Designing a minibinder against a Paenibacillus ATPase/permease component

The surface this binder covers combines a helix near the target's N-terminus, strands bearing charged and aromatic side chains, and a stretch rich in prolines. The target is an ATPase/permease component from Paenibacillus, possibly a single domain of it, and the binder has 94 residues. Nothing here is measured: all structures and binding effects are computational predictions.

Target sequence: MNYRKHRRQIEKTYEDKATISRYGKVKKPNGETKNELAPVYVDQSCRISQKALAVNGQREAQNEISYETKLFIAPELVIMQGDTVEVTRGHTKTTYKAGEPFPYPTHQEVILQKKDKA

Starting binder: NLYKLLKENFPKVIAGHHILWSILLLKMDGGDAPTPEEAYQKVLKALGGDPNLADAFLDKFLDDLEEIGMSEDVVAFTREVAEIARRRAEEANQ

Folding the sequences together gives this model.
């Protein structure tokens, strides 16, 4: 089944860029092997959307973000739960952690959680 | 949950996805596109005639179109199909 025309219409809405990174073992110039976060896909065309989930989350959990953030992106990219996803829209750059993808032939949808630094 | 129901029926969901996008493309090209009722019937058939699955499918499909930022005429047509699906599911559950 050829979904090229369907995919083209969806991709016209993609105004964002995503860089996807994953932890892996990296051999350093000094011979050490370290587990480092490294990009596996860079500047991929995508779209991010956000939906408010909570009505009364303010002040109770000051750092809680009650949003469902969803990524729409090319279906052939291999995105794994736990990947770091850095999304750029214009001059704004936000970092997320990927959930499990929901695949279609024309795109995949990935729920994103804002990365926590605590 | 909506994701669970759709995942359990994924081959049919893929067929419905293809059929509905083909209808939307025909409409966008100014062709002789099906009416919302005709579109509902085509989607329902692809989903195995299950009105509850059709309602879940169209609810998610419409939500995705809005989130992706598709044009208002595409969204409005899809909303009409989704409203039909909702009514048929309610009738089936009585």
């Amino acid at each position: 089944m050829n979904y090229r025309k369907h995919r083209r219409q969806i991709e016209k809405t993609y105004e964002d860029k995503a860089t996807i990174s994953r932890y892996g073992k990296v051999k350093k110039p000094n011979g050490e092997t370290k587990n480092e976060l490294a990009p596996v896909y860079v500047d991929q065309s995508c779209r991010i959307s956000q939906k408010a989930l909570a009505v009364n989350g303010q002040r109770e959990a000051q750092n809680e973000i009650s949003y469902e953030t969803k990524l729409f992106i090319a279906p052939e990219l291999v995105i794994m739960q736990g990947d770091t996803v850095e999304v750029t829209r214009g001059h704004t750059k936000t970092t997320y952690k990927a959930g499990e993808p929901f695949p279609y032939p024309t795109h995949q949808e990935v729920i994103l959680q804002k990365k926590d630094k605590a | 949950n909506l994701y669970k129901l759709l995942k359990e029926n994924f081959p049919k969901v893929i067929a419905g996805h293809h059929i509905l996008w083909s209808i939307l493309l025909l409409k966008m090209d100014g062709g002789d596109a099906p009416t919302p009722e005709e579109a509902y019937q085509k989607v329902l058939k692809a989903l195995g005639g299950d009105p509850n699955l059709a309602d879940a499918f169209l609810d998610k499909f419409l939500d995705d179109l809005e989130e992706i930022g598709m044009s208002e005429d595409v969204v409005a047509f899809t909303r009409e199909v989704a409203e039909i699906a909702r009514r048929r599911a309610e009738e089936a559950n009585q």

The binder's first helix runs from target F102, P103 and Y104 across to target H6 and Q9. Its third helix faces target K51, K70, F72 and E109. Each trial makes one or two replacements in the current lead, meaning the best design so far, and is judged against it.

Q: True or false: K60N/E67Y changes the starting design's predicted binding very little.

A: False; predicted binding deteriorates sharply. Binder K60 makes a salt bridge to target E109 and a hydrogen bond to target Y104, while binder E67 pairs with target K51 and K70. Neutral side chains cannot keep those salt bridges. The variant has no reliable modelled placement, and neither replacement can be blamed alone.

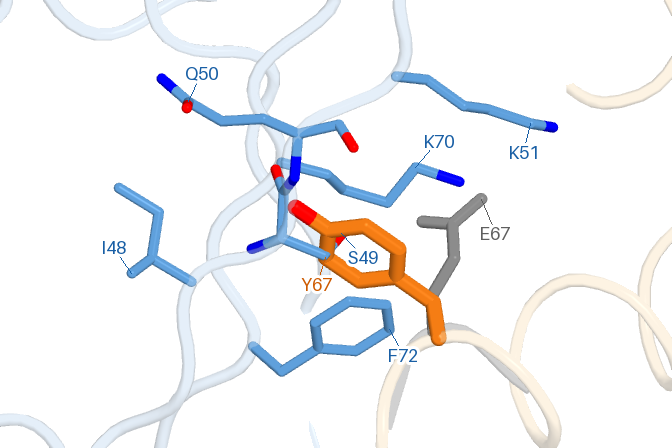
E67Y, laid onto the earlier design's pose, with the old side chain gray, the new one orange and target residues including S49, K51, K70 and F72 blue. Each close-up shows one of several predicted models, with close polar atoms joined by dashes; a bond that most other predictions lack is treated as absent in the text.

Q: Is the V13A/I14K variant predicted to be the better binder?

A: No, it is predicted to be worse. Binder V13 only grazes target Y104, whereas binder I14 rests against target Y104 and P105. A charged lysine may suit those rings poorly, but with two replacements and an uncertain binding position, that is only an inference.

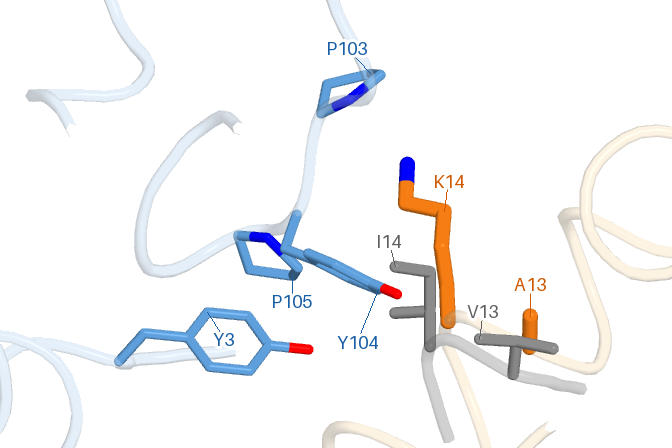
V13A/I14K beside target Y3, P103, Y104 and P105.

Q: Is the predicted effect of D63E/E67K on affinity enhancing, neutral or detrimental?

A: Detrimental. Binder D63 and E67 both form salt bridges with target K51, and E67 also reaches target K70. The first replacement keeps its charge, while the second puts a positive charge near two lysines. Repulsion is plausible, though no dependable complex emerges to show it.

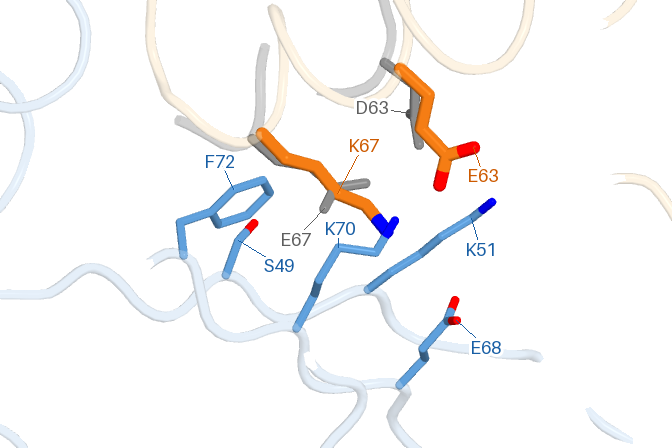
D63E/E67K with target S49, K51, E68, K70 and F72.

Q: Is any binding benefit expected from K7H/I68Y?

A: None; the pair is a large predicted liability. Binder K7 lies against target F102, and binder I68 nestles among target I10, T13 and F72. Tyrosine may be too bulky there, but the new contacts are uncertain and the histidine could also contribute.

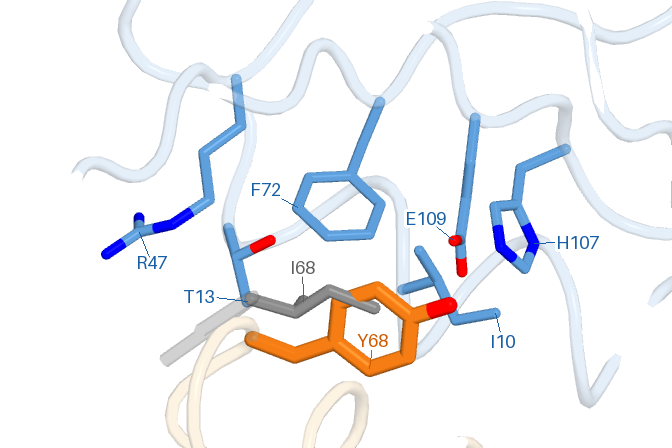
I68Y among target I10, T13, R47, F72 and H107.

Q: Is I68M a predicted binding upgrade over the current lead?

A: Yes, it is an upgrade. Binder M68 keeps the contacts with target I10 and F72 and the backbone hydrogen bonds to target T13 and R47, while trading side-chain contact with T13 for target H107. A flexible, unbranched nonpolar chain probably fits this space better. This variant becomes the current lead.

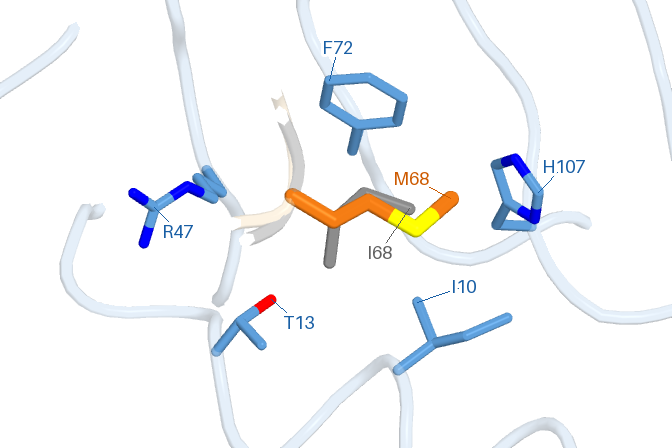
I68M with target I10, T13, R47, F72 and H107.

Q: True or false: W21Y/K60D leaves predicted binding much the same.

A: False; predicted binding falls steeply, and the binder cannot be placed with confidence. In the lead, binder W21 covers target H6 and I10, and binder K60 pairs with target E109. Tyrosine offers a smaller ring, and aspartate would face another acid. Either or both could be responsible.

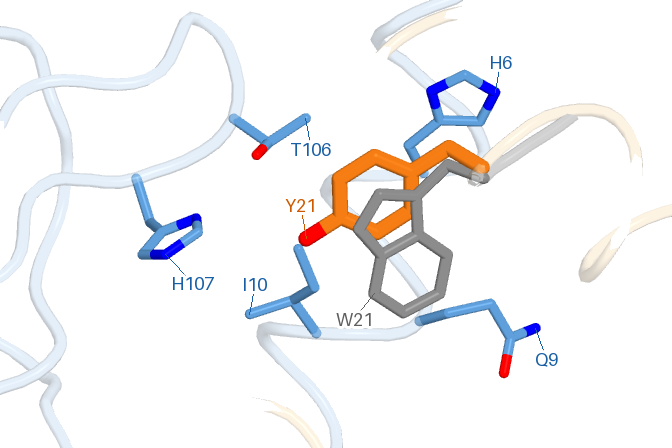
W21Y, overlaid on the earlier design's pose, near target H6, Q9 and I10.

Q: Is the binder with Y3E predicted to outperform the current lead?

A: No, it is predicted to bind far worse. Binder Y3 touches target I111 in the lead, and target F102 in the starting design. Glutamate's own contacts are unresolved, but exchanging a ring for a negative charge probably suits this nonpolar patch badly.

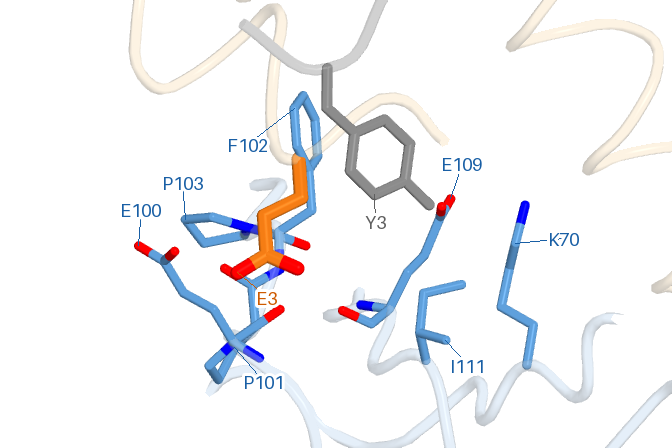
Y3E, overlaid on the earlier design's pose, near target K70, F102, E109 and I111.

Q: How does D64G affect computed affinity: is it enhancing, neutral or detrimental?

A: Strongly detrimental. Binder D64 forms a salt bridge with target K70 and leans on target F72, despite lying near the like-charged target E109. Glycine loses the bridge and scarcely reaches F72. Its flexible backbone may also loosen the third helix.

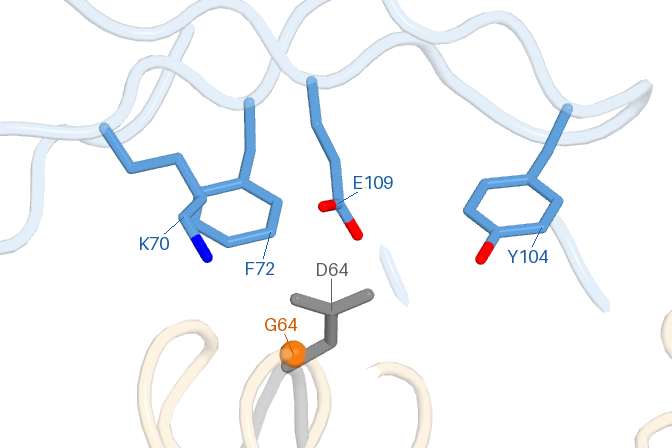
D64G with target K70, F72, Y104 and E109.

Q: Does M68R bring any predicted binding benefit?

A: None; it is a severe liability. Binder M68 sits against target I10, F72 and H107, whereas the arginine variant finds no trustworthy placement. Arginine is also long and flexible, so the likely trouble is its bulky charged tip, in a largely nonpolar space near target R47.

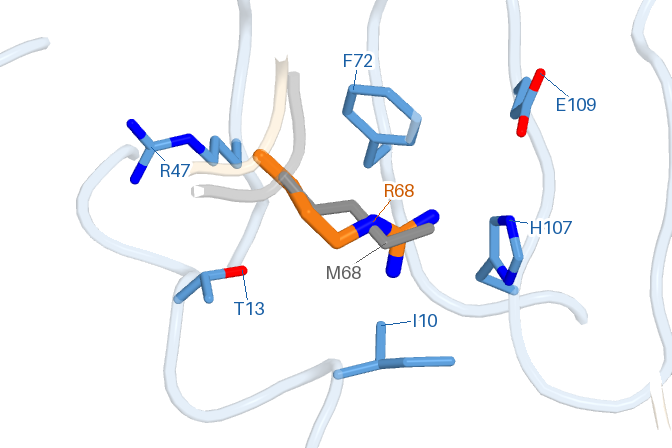
M68R among target I10, T13, R47, F72 and H107.

Q: Does L6P upgrade the current lead's modelled binding?

A: No, it is a major downgrade. Binder L6 presses on target F102 from within the first helix. Proline lacks the backbone hydrogen that a helix needs, so it may distort this segment as well as removing the leucine contact. The resulting complex is too uncertain to confirm this.

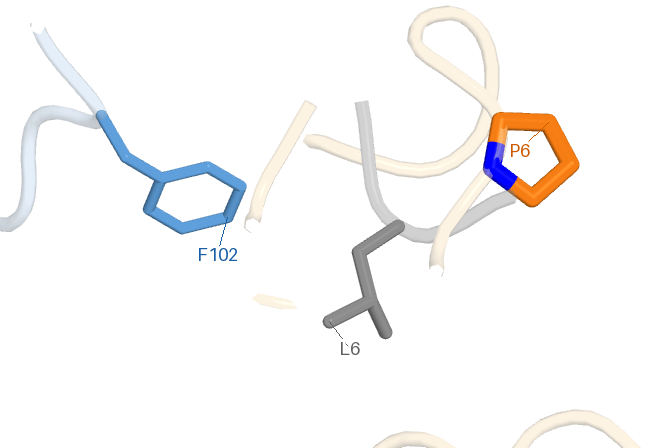
L6P, overlaid on the earlier design's pose, beside target F102.

Q: True or false: E67A makes very little difference to predicted binding.

A: False; predicted binding improves. Binder A67 keeps the backbone hydrogen bond to target R47 and the contact with target F72. It gives up contact with target S49 and a salt bridge to target K70, but also removes a negative charge near target E68. Relief from repulsion or crowding may outweigh those losses. E67A joins I68M in the current lead.

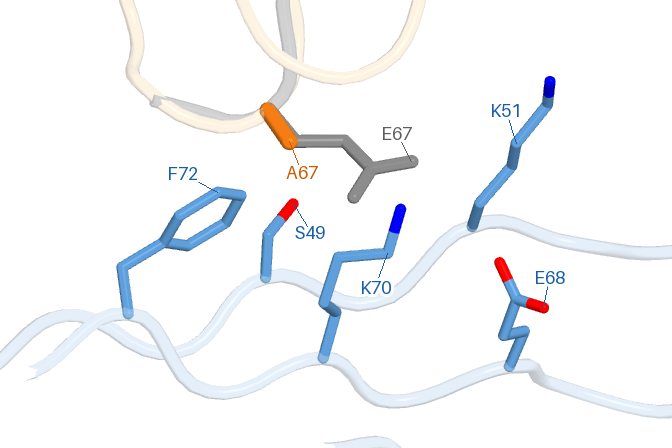
E67A with target S49, K51, E68, K70 and F72.

Q: Is the Y3H variant expected to be the better binder?

A: No, it is predicted to be comparable. Binder H3 rests on target F102, as tyrosine does in the current lead, suggesting that either flat ring can serve here. The lead keeps its tyrosine.

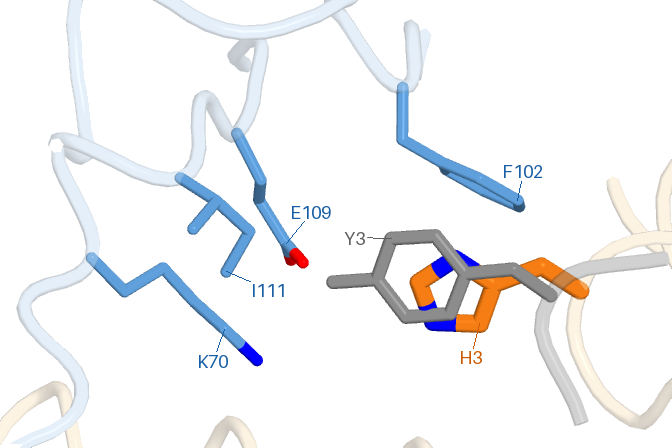
Y3H beside target K70, F102, E109 and I111.

Q: Would you class F10R/L25E as enhancing, neutral or detrimental for predicted affinity?

A: Enhancing. Binder R10 loses phenylalanine's contact with target F102, but stays against target P103 and hydrogen bonds to its backbone. Binder E25 keeps leucine's contacts with target K5 and H6, drops target Q9, and hydrogen bonds to both the side chain and backbone of H6.

Nearby, binder H18 gains a hydrogen bond to target H6 as binder S22 loses one, and binder D29 gains a salt bridge to target K5. The added polar pairing may explain the gain, though neither replacement is tested alone. Both enter the current lead.

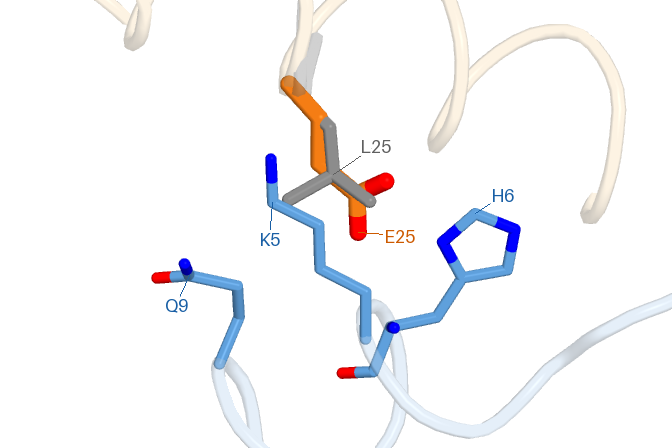
L25E with target K5, H6 and Q9.

Q: Is there any computed binding benefit from K60M?

A: None; it is a heavy liability. Binder K60 touches target F102, hydrogen bonds to target Y104 and pairs with target E109. Methionine has a similar shape but makes only glancing contacts, which points to lysine's charged tip as the important feature.

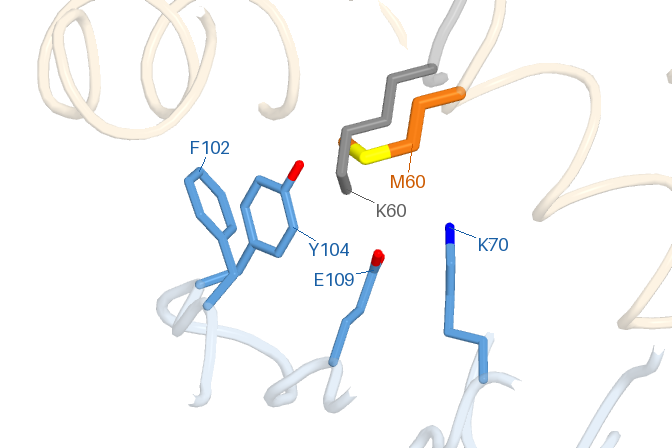
K60M among target K70, F102, Y104 and E109.

Q: Is I14R/A67L an upgrade in predicted binding?

A: No, it is a downgrade. Binder R14 still meets target P105, and binder L67 adds contacts with target S49 and K70. Elsewhere, binder R10 loses its hydrogen bond to target P103, and binder W21 leaves target Q9. The larger side chains may shift the binder, so that local gains cost contacts farther away.

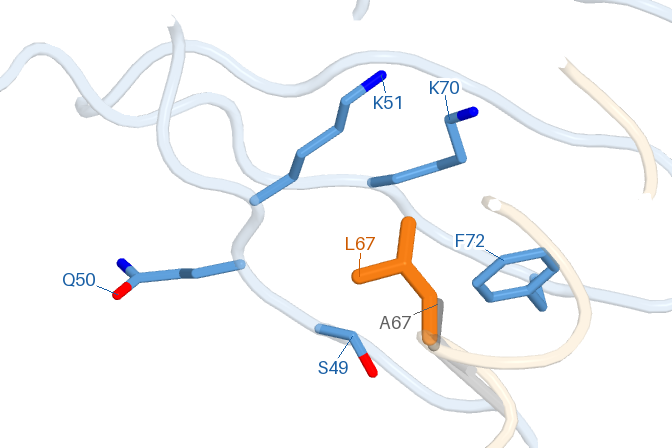
A67L with target S49, Q50, K51, K70 and F72.

Q: True or false: K60E hardly alters predicted binding.

A: False; predicted binding deteriorates. Binder E60 loses lysine's interactions with target F102, Y104 and E109, and now faces E109 with a like charge. It does gain a salt bridge to target K70, which may explain why the setback is smaller than with methionine.

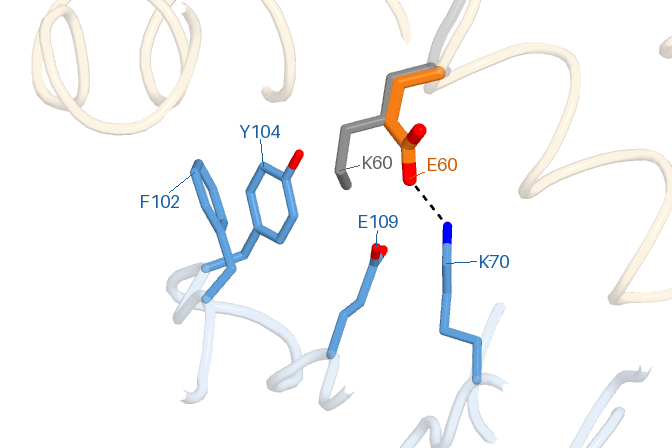
K60E among target K70, F102, Y104 and E109.

Q: Is the H18S/M70L variant predicted to bind better than the current lead?

A: No, it is predicted to be far worse. Binder S18 still touches target M1 and Y3 but lacks histidine's hydrogen bond to target H6, and binder M28 loses contact with target Q9. Binder position 70, in a loop, only brushes target Q9 and T13 before and after. H18S seems the likelier cause, but this trial does not isolate it.

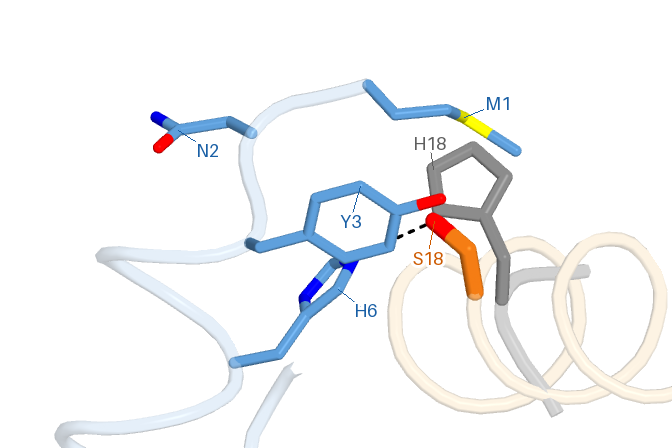
H18S beside target M1, N2, Y3 and H6.

Q: Is D63E enhancing, neutral or detrimental for modelled affinity?

A: Neutral. Binder E63 preserves aspartate's salt bridge to target K51, while coming close to the like-charged target E68. Either acid appears adequate, and the lead keeps D63. This hints that E67K drove the earlier D63E/E67K result, although the lead was different then.

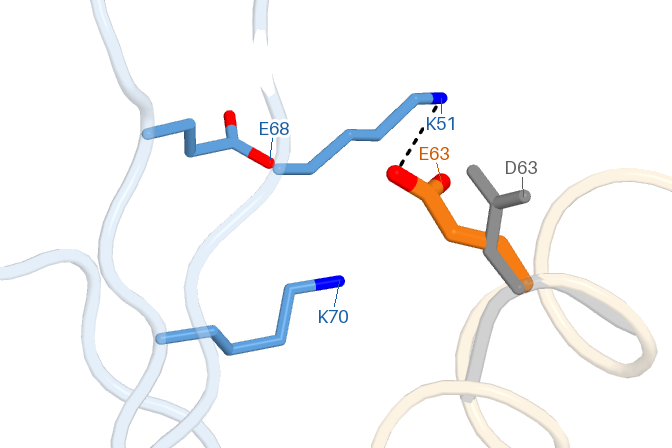
D63E with target K51, E68 and K70.

The best design overall carries F10R/L25E/E67A/I68M. It is predicted to bind far better than the starting design, and its interface is modelled with confidence.

Final binder: NLYKLLKENRPKVIAGHHILWSILELKMDGGDAPTPEEAYQKVLKALGGDPNLADAFLDKFLDDLEAMGMSEDVVAFTREVAEIARRRAEEANQ

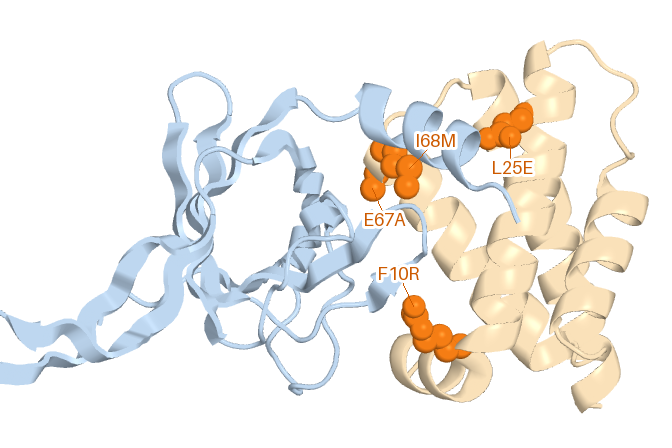
The final complex, with the target pale blue, the binder pale orange and the side chains that differ from the start as orange spheres.

On the binder's third helix, the predictions favor lysine at 60 for target Y104 and E109, aspartate at 64 for target K70, and either acid at 63 for target K51. Around target F72, they favor a small alanine at binder position 67 and a flexible, nonpolar methionine at 68.

On the first helix, they favor a ring at binder position 3 and leucine at 6 against target F102. Binder R10 and E25, supported only as a pair, supply hydrogen bonds to target P103 and H6. Binder I14, H18 and W21 look worth keeping, though that evidence also comes from paired replacements.

In the binder, the predictions argue against removing the positive charge at 60, placing glutamate at 3 or arginine at 68, and putting proline at 6 or glycine at 64. More tentatively, they discourage large side chains at 67.